Editing a minibinder against a general stress protein

The starting design was a helical minibinder of 67 residues, modelled with its first and third helices resting against the target, a general stress protein from Micrococcales with an FMN-binding split barrel domain. All structures and binding effects here came from computation rather than measurement.

Target sequence: MTDTHHELPHAGSDEVEKVRELVKDERIAMLTTVAEDGSLVSRPMGVQAVDFDGDLWFFAAADSHKVAEIARDSAANAAFSGTSSWVSLSGRATLVHDPDKIRELWNAVADAWFPDGPDTPGVVLIRLHAESAEYWDSPGGRVATLFSLVKAKVTGRPYEGGENETVEL

Starting design: DKEKEKEKEEEAEIAHVMVLNLIRDNGGDQRIASELRRRLAAAPDAEARFAVLADFFRYFYERRKAR

The two are predicted to dock like this:
């Protein structure tokens, strides 16, 4: 039985803002995808420098293994490890070929990687849409969960531990 | 200034990770990895490191186009 005299936090702008603050100076995340054999594989990826609004963005080459994995199985996770905080974002990755978005995010690293510019065939964006978020904040000893219910049926078992927050949709 | 230096450090760090991924994805050739290490060790600052990494990006980009 949950504690009925406390209001349960709702997924929304406050939790998105907390993630934004935790990752604003983090430029590399470990991106995990599902390989063809069902195993989980991870690699470090440069995160595009935009304010987190629920999505993360990564440049990739369209012929890379990670792009093929995402096309096959969209389940994905991005994890950040900072000096005093750690963030885990789970959700679904999709491939975005929108030339306006590619130009919007274009930067010096992308330009070095694709010297023919943002219209280079084979440039793709990976969009990770976060369906849940969990963070650990060392100075405060906090652990919190941000969880976007898959089709609103997951009201289940809140993460328990310390200063955790439970998101029910 | 300090903000520009931080930005250059971040760009070099991201580029470094991406070149390492390219080396791994293209067979993990230890000669290429050793050459990268040698050139990065000789680079005096983040801007120089980024220039080294851009050369390796170009190497893999041209190889991909030729295939």
């Amino acid at each position: 039985m949950t504690d009925t005299h406390h209001e349960l936090p709702h997924a929304g702008s406050d939790e998105v803002e907390k993630v934004r603050e935790l990752v604003k100076d983090e430029r590399i995340a470990m991106l995990t995808t599902v390989a063809e054999d069902g195993s989980l594989v991870s690699r470090p990826m440069g995160v595009q420098a935009v304010d987190f609004d629920g999505d993360l963005w990564f440049f990739a080459a369209a012929d890379s293994h990670k792009v093929a994995e995402i096309a096959r199985d969209s389940a994905a996770n991005a994890a950040f490890s900072g000096t005093s905080s750690w963030v885990s974002l789970s959700g679904r990755a999709t491939l975005v070929h929108d030339p306006d978005k590619i130009r919007e995010l274009w930067n010096a690293v992308a330009d070095a990687w694709f010297p023919d510019g943002p219209d280079t065939p084979g440039v793709v964006l990976i969009r990770l849409h976060a369906e849940s978020a969990e963070y650990w904040d060392s100075p405060g000893g906090r652990v919190a969960t941000l969880f976007s219910l898959v089709k609103a049926k997951v009201t289940g078992r809140p993460y328990e531990g310390g200063e955790n927050e439970t998101v029910e949709l | 200034d300090k903000e520009k230096e931080k930005e250059k450090e971040e760009e070099a760090e991201i580029a470094h990770v991406m070149v390492l991924n390219l080396i791994r994805d293209n067979g993990g050739d230890q000669r290429i990895a050793s050459e990268l290490r040698r050139r990065l060790a000789a680079a005096p600052d983040a801007e120089a490191r980024f220039a080294v990494l851009a050369d390796f990006f170009r190497y893999f980009y041209e190889r991909r186009k030729a295939r």

Along the binder's first helix, Lys6 and Glu10 formed salt bridges with target Asp25 and Arg27, while Glu13, Ile14, Val17 and Asn21 lay across the target's strands. Binder Met18, Leu22, Phe50 and Phe57 covered a hydrophobic patch on a target helix, made of Ala108, Val109, Ala112 and Trp113. Near the binder's C-terminus, Tyr61 and Arg64 reached acidic target loops. Each round edited the running best, and its edits were carried forward only if the prediction improved.

Round 1 tried I14W in the first helix, where the isoleucine touched target Arg27, Gly46 and Val109. Introducing it lowered the predicted affinity. The tryptophan kept Gly46 and Val109 but traded Arg27 for Gln48. Elsewhere, binder Lys6 lost its salt bridge, and binder Arg24 came close to the likewise positive target Arg43. The bulky ring probably shifted how the helix sat.

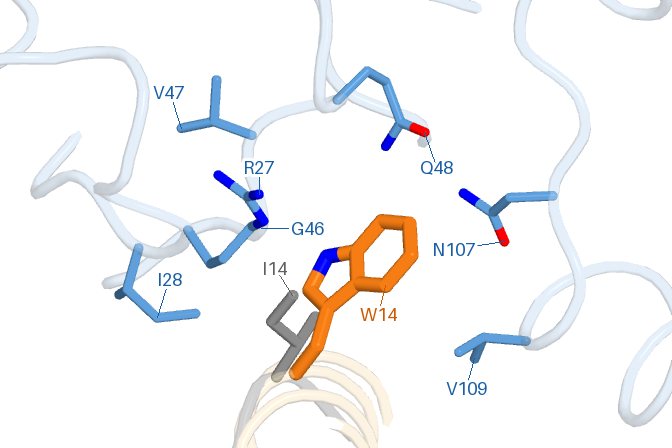
I14W near target Arg27, Gly46, Gln48 and Val109, with the old side chain gray, the new one orange and target residues blue. These views use one predicted model apiece and draw its polar contacts as dashes; some don't hold up in repeat predictions, and the text doesn't count them.

Round 2 combined E11Q, L22V and F57I. Glu11 had leaned on target Val109, Leu22 on Trp113, and Phe57 on Ala112 and Trp113. Following these edits, the binder was expected to bind less tightly. The replacements all kept their partners, and binder Asn21 picked up target Arg43, so the contacts explain little. Smaller side chains may have covered Trp113 less fully.

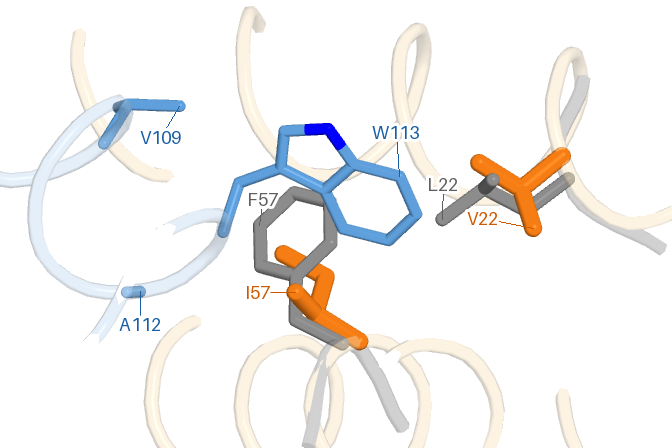
F57I and L22V beside target Val109, Ala112 and Trp113.

Round 3 made A15V, enlarging a first-helix alanine that only grazed target Val109. With this edit, the modelled association seemed to deteriorate sharply, and the binder could no longer be placed reliably. There may be little room here for a branched side chain, and valine also suits a helix less well than alanine.

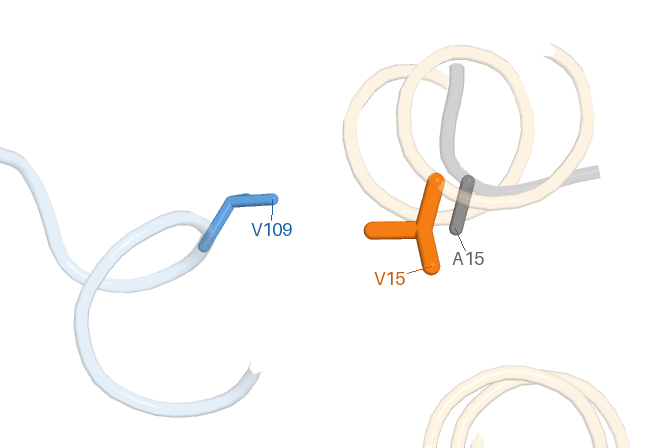
A15V next to target Val109.

Round 4 tested F50V in the third helix, where the phenylalanine lay over target Ala108, Val109 and Ala112. Introducing it reduced the computed affinity. Val50 made no lasting contact with the target, binder Met18 lost Val109, and binder Phe57 exchanged Ala112 for Phe114. Valine was probably too short to reach the target helix.

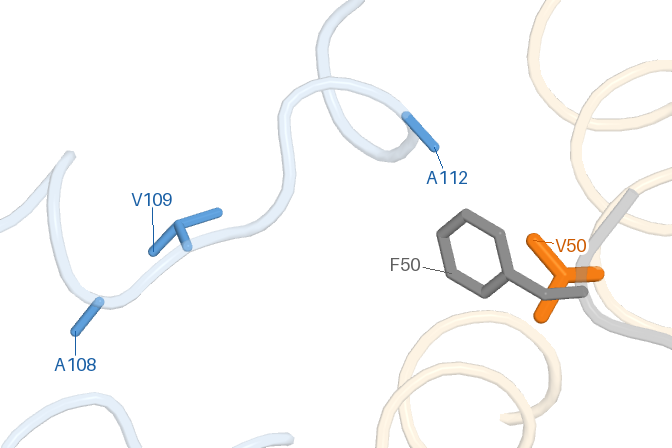
F50V with target Ala108, Val109 and Ala112.

Round 5 brought together E11M, N21Y and Y61I. Glu11 had touched target Val109, Asn21 had hydrogen-bonded to the backbone of target Pro44, and Tyr61 had rested on target Pro115 and Asp116, hydrogen-bonding to the latter. Following these edits, the binder was predicted to bind far less tightly, and no dependable arrangement emerged. Lost hydrogen bonds could have contributed, but no single edit can be blamed.

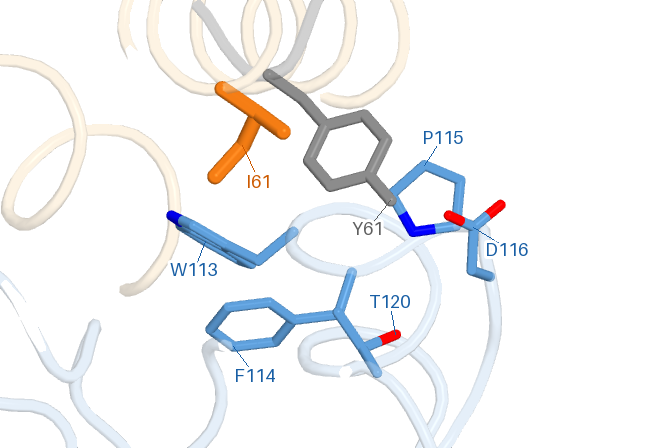
Y61I among target Trp113, Phe114, Pro115 and Asp116.

Round 6 applied E13P, N21D and F57Q, changing the residues that met target Ile28, the Pro44 backbone, and Ala112 and Trp113, respectively. With these edits, the computed association appeared much weaker, and the binder's position became uncertain. Each offers a possible cause: proline disrupts helices, an aspartate side chain cannot normally donate a hydrogen bond to a backbone carbonyl, and glutamine is a polar substitute for an aromatic ring.

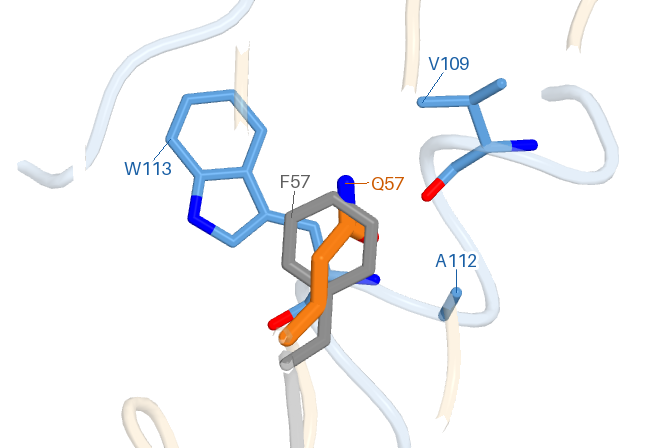
F57Q facing target Val109, Ala112 and Trp113.

Round 7 returned to the ring covering target Ala108, Val109 and Ala112 with F50M. Introducing methionine lowered the predicted affinity. It merely brushed Val109, and the salt bridge from binder Lys6 disappeared. Taken with the valine result, this suggests that being hydrophobic is not enough here, and that the patch favors a broad, flat side chain.

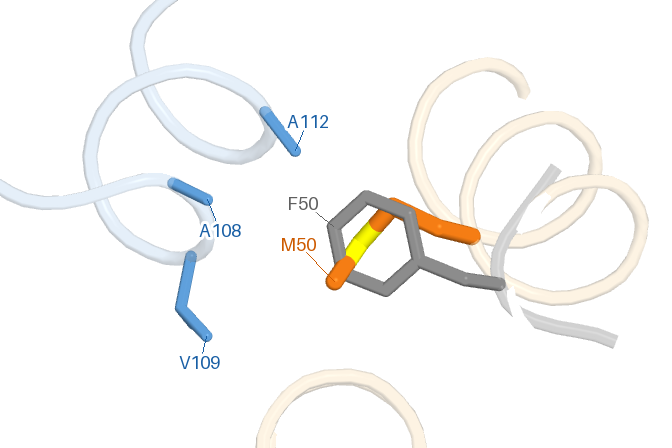
F50M against target Ala108, Val109 and Ala112.

Round 8 tried I14L, reshaping the side chain between target Arg27, Gly46 and Val109 without changing its size. Following the swap, the binder was expected to hold the target less tightly. Leucine kept Arg27 and Gly46 but missed Val109, and binder Phe50 lost target Ala108. Isoleucine's particular branching seems to help it fit between the target's strand and helix.

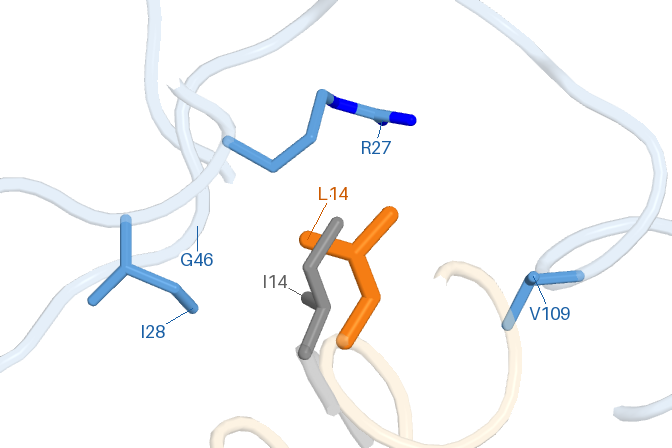
I14L amid target Arg27, Ile28, Gly46 and Val109.

Round 9 combined K6H, A15I and R64H. Lys6 and Arg64 had paired with target Asp25 and Asp63, while Ala15 sat at the edge of target Val109. With these edits, the modelled association seemed to worsen greatly, leaving no trustworthy placement. Mostly neutral histidines would be poor salt-bridge partners, though the earlier A15V result suggests that a branched residue at position 15 might have been enough.

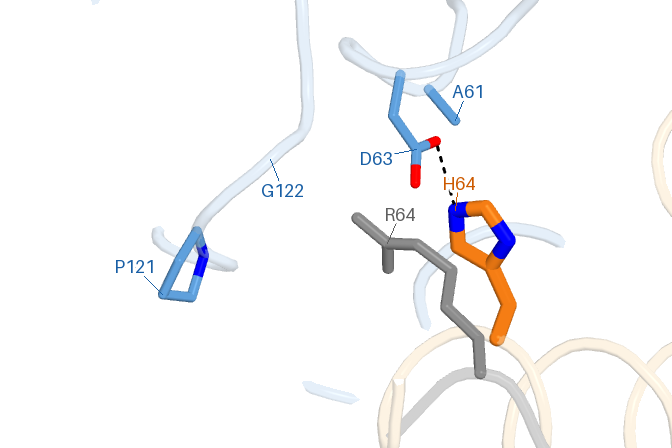
R64H near target Ala61, Asp63, Pro121 and Gly122.

Round 10 made V17W, where the first-helix valine nestled against target Ile28 and Pro44. Introducing tryptophan decreased the computed affinity, and the complex was too uncertain for its contacts to be read. A large ring plausibly did not fit where the helix ran close to the target's strands.

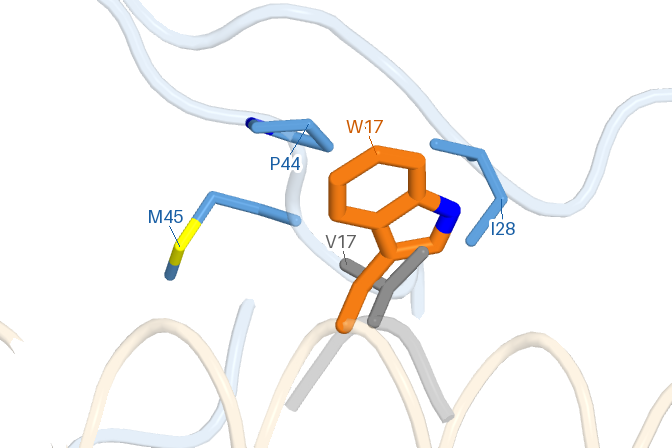
V17W beside target Ile28, Pro44 and Met45.

Round 11 grouped E11K, I14E and A15V. All the original residues bordered target Val109, and Ile14 also reached Arg27 and Gly46. Following these edits, predicted binding was far weaker, with no settled position for the binder. A15V had already done comparable harm alone, so the cost of the new charges is unclear, although burying a glutamate is generally unfavorable.

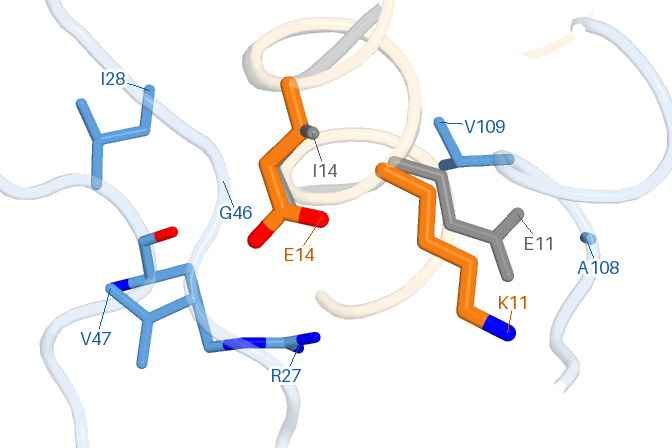
I14E and E11K, laid onto the earlier design's pose, near target Arg27, Gly46 and Val109.

Round 12 tested D25H on the binder's own Asp25, a first-helix residue just within reach of target Lys66. With histidine there, the modelled association appeared to deteriorate severely, and no clear binding arrangement remained. So light a contact hardly explains this, but the negative charge may have helped attract the lysine.

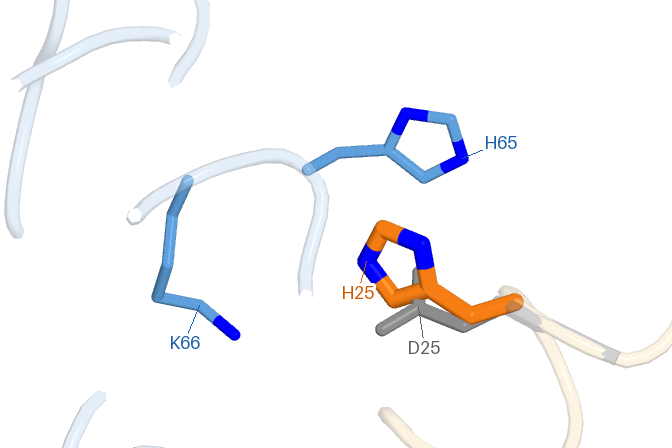
D25H, laid onto the earlier design's pose, beside target His65 and Lys66.

Round 13 tried Y61D, replacing the tyrosine that lay on target Pro115 and hydrogen-bonded to Asp116. Introducing it greatly lowered the predicted affinity and left the binder's placement in doubt. In this particular sequence, the rest of the interface may have been unable to absorb a new negative charge near Asp116. The starting design remained the running best.

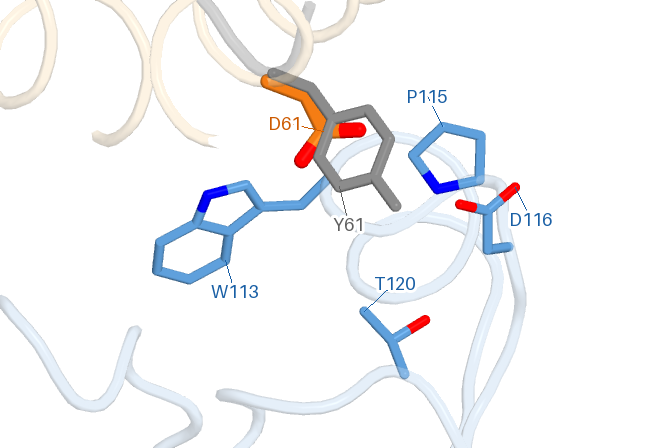
Y61D, laid onto the earlier design's pose, with target Trp113, Pro115 and Asp116.

Round 14 made M18Q in the first helix, where methionine touched target Val109 and Trp113. Following this edit, the binder was predicted to bind far more tightly, and it became the running best. Gln18 stayed against Trp113 but left Val109, which binder Phe57 now reached. Glutamine is similar in size to methionine but ends in a polar amide, which may sit better beside a partly exposed tryptophan. These modest contact changes do not fully explain so large a gain.

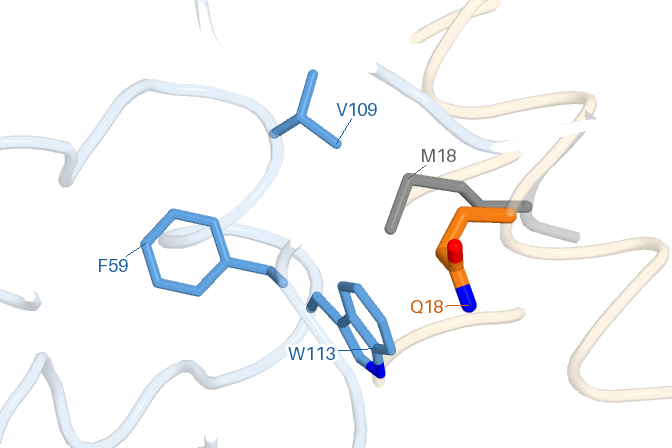
M18Q with target Phe59, Val109 and Trp113.

Round 15 added Y61R to the Gln18 design, in which Tyr61 touched target Phe114, Pro115 and Asp116 and still made its hydrogen bond. With arginine, the computed association seemed to hold, and the edit was not kept. Arg61 rested on Pro115 and hydrogen-bonded to the backbone of target Ala112 and Trp113. Those bonds may have been offset by losses elsewhere: binder Phe57 left Val109, Arg64 no longer lay against Asp63, and Lys65 gave up a salt bridge to Asp116.

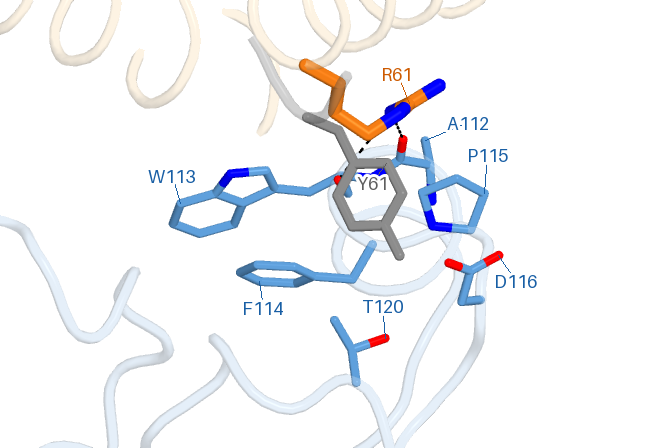
Y61R near target Ala112, Trp113, Pro115 and Asp116.

Round 16 combined I32L, Y59F and Y61D. Ile32 in the second helix and Tyr59 in the third had no regular target partners, whereas Tyr61 lay along target Phe114 to Asp116. Introducing these edits raised the predicted affinity, and all three joined M18Q in the running best. Leu32 and Phe59 stayed off the interface, while Asp61 touched Pro115 and sat near the like charge of Asp116. The contacts do not account for the gain. Since Y61D alone had fared badly in the starting design, Gln18 or changes in the binder's own packing may have made it tolerable.

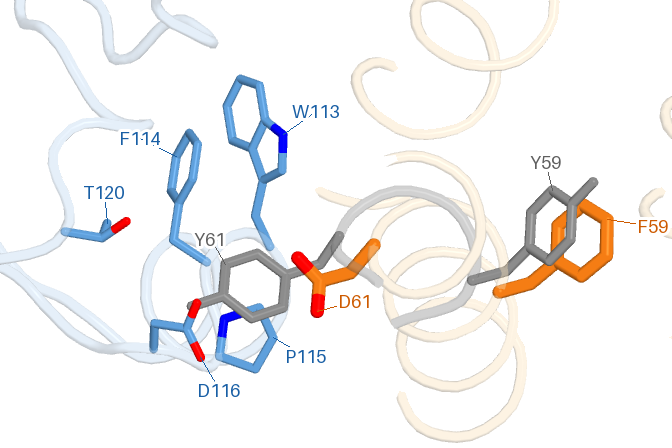
Y61D and Y59F with target Phe114, Pro115 and Asp116.

Round 17 applied E13A, S34A and L36Y. Glu13 had rested on target Ile28, while Ser34 and Leu36, both in the second helix, made no consistent target contact. Following these edits, the binder was expected to bind much less tightly than the running best. Ala13 scarcely reached Ile28, and binder Phe50 lost target Ala108. Thinner coverage of Ile28 or a tyrosine crowding the binder's fold could be responsible.

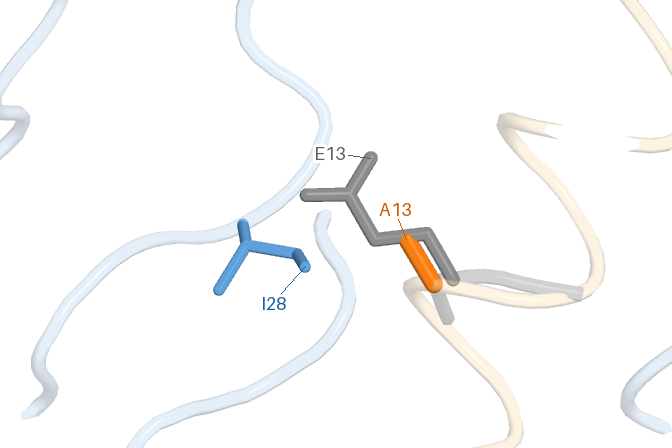
E13A next to target Ile28.

Round 18 tried E10W, F57L and E62D. Glu10 had formed a salt bridge with target Arg27, Phe57 had covered target Ala112 and Trp113, and Glu62 had no stable target partner. With these edits, the modelled association seemed to weaken, and they were dropped. Trp10 lay against target Asp25 and Arg27 without the salt bridge, Leu57 kept the same partners, Asp62 stayed clear, and binder Ile14 gained target Ile28. The missing charge pair and the smaller residue at 57 are both plausible causes.

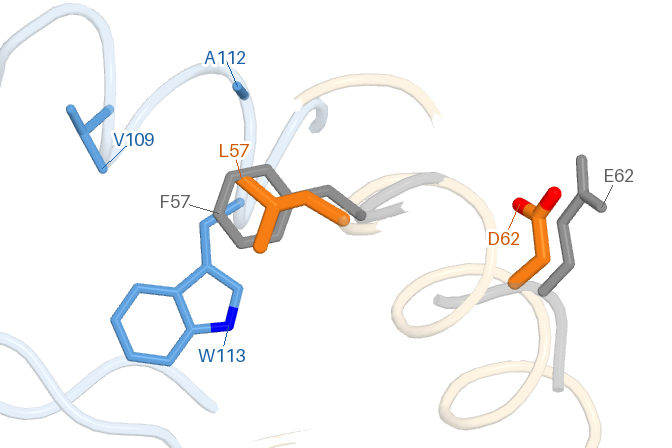
F57L and E62D with target Val109, Ala112 and Trp113.

The best design overall came from round 16 and carried M18Q, I32L, Y59F and Y61D. It was predicted to bind far better than the start, with a confidently modelled interface.

Final design: DKEKEKEKEEEAEIAHVQVLNLIRDNGGDQRLASELRRRLAAAPDAEARFAVLADFFRFFDERRKAR

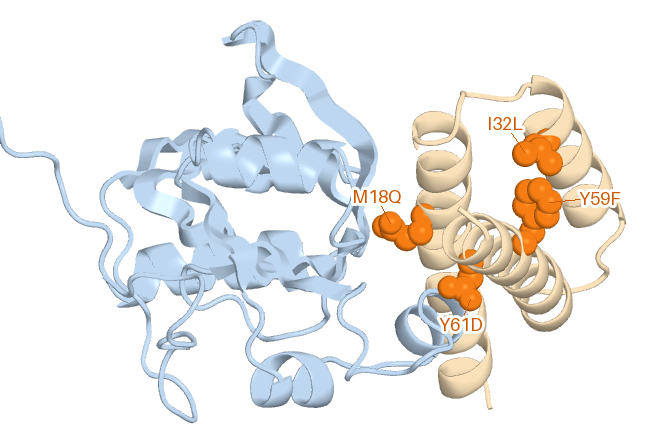
The whole final complex, with the target pale blue, the binder pale orange and the side chains that differ from the start as orange spheres.

For this target, the predictions favor a binder that lays compact side chains against the strands and aromatic ones against the neighboring helix. On the binder's first helix, that means Ile14 between target Arg27 and Val109, a small Ala15, and Val17 on Ile28 and Pro44. On its third helix, Phe50 should cover target Ala108, Val109 and Ala112, with Phe57 continuing to Trp113. Beside that tryptophan, glutamine at binder position 18 gave the only gain traceable to a single edit.

Around this core, the favored design pairs binder Glu10 with target Arg27, binder Asp25 with target Lys66, and binder Lys65 with target Asp116. Its Glu13 rests on Ile28, and its Asn21 hydrogen-bonds to the Pro44 backbone. The evidence for positions 10, 13, 21 and 57 is softer because they changed only alongside others, and position 65 was never edited. Position 61 depends on context, accepting tyrosine, arginine or aspartate in designs that carried Gln18. The predictions argue against extra bulk at 14, 15 and 17, against smaller replacements for the ring at 50, and against giving up the binder's Asp25 for histidine.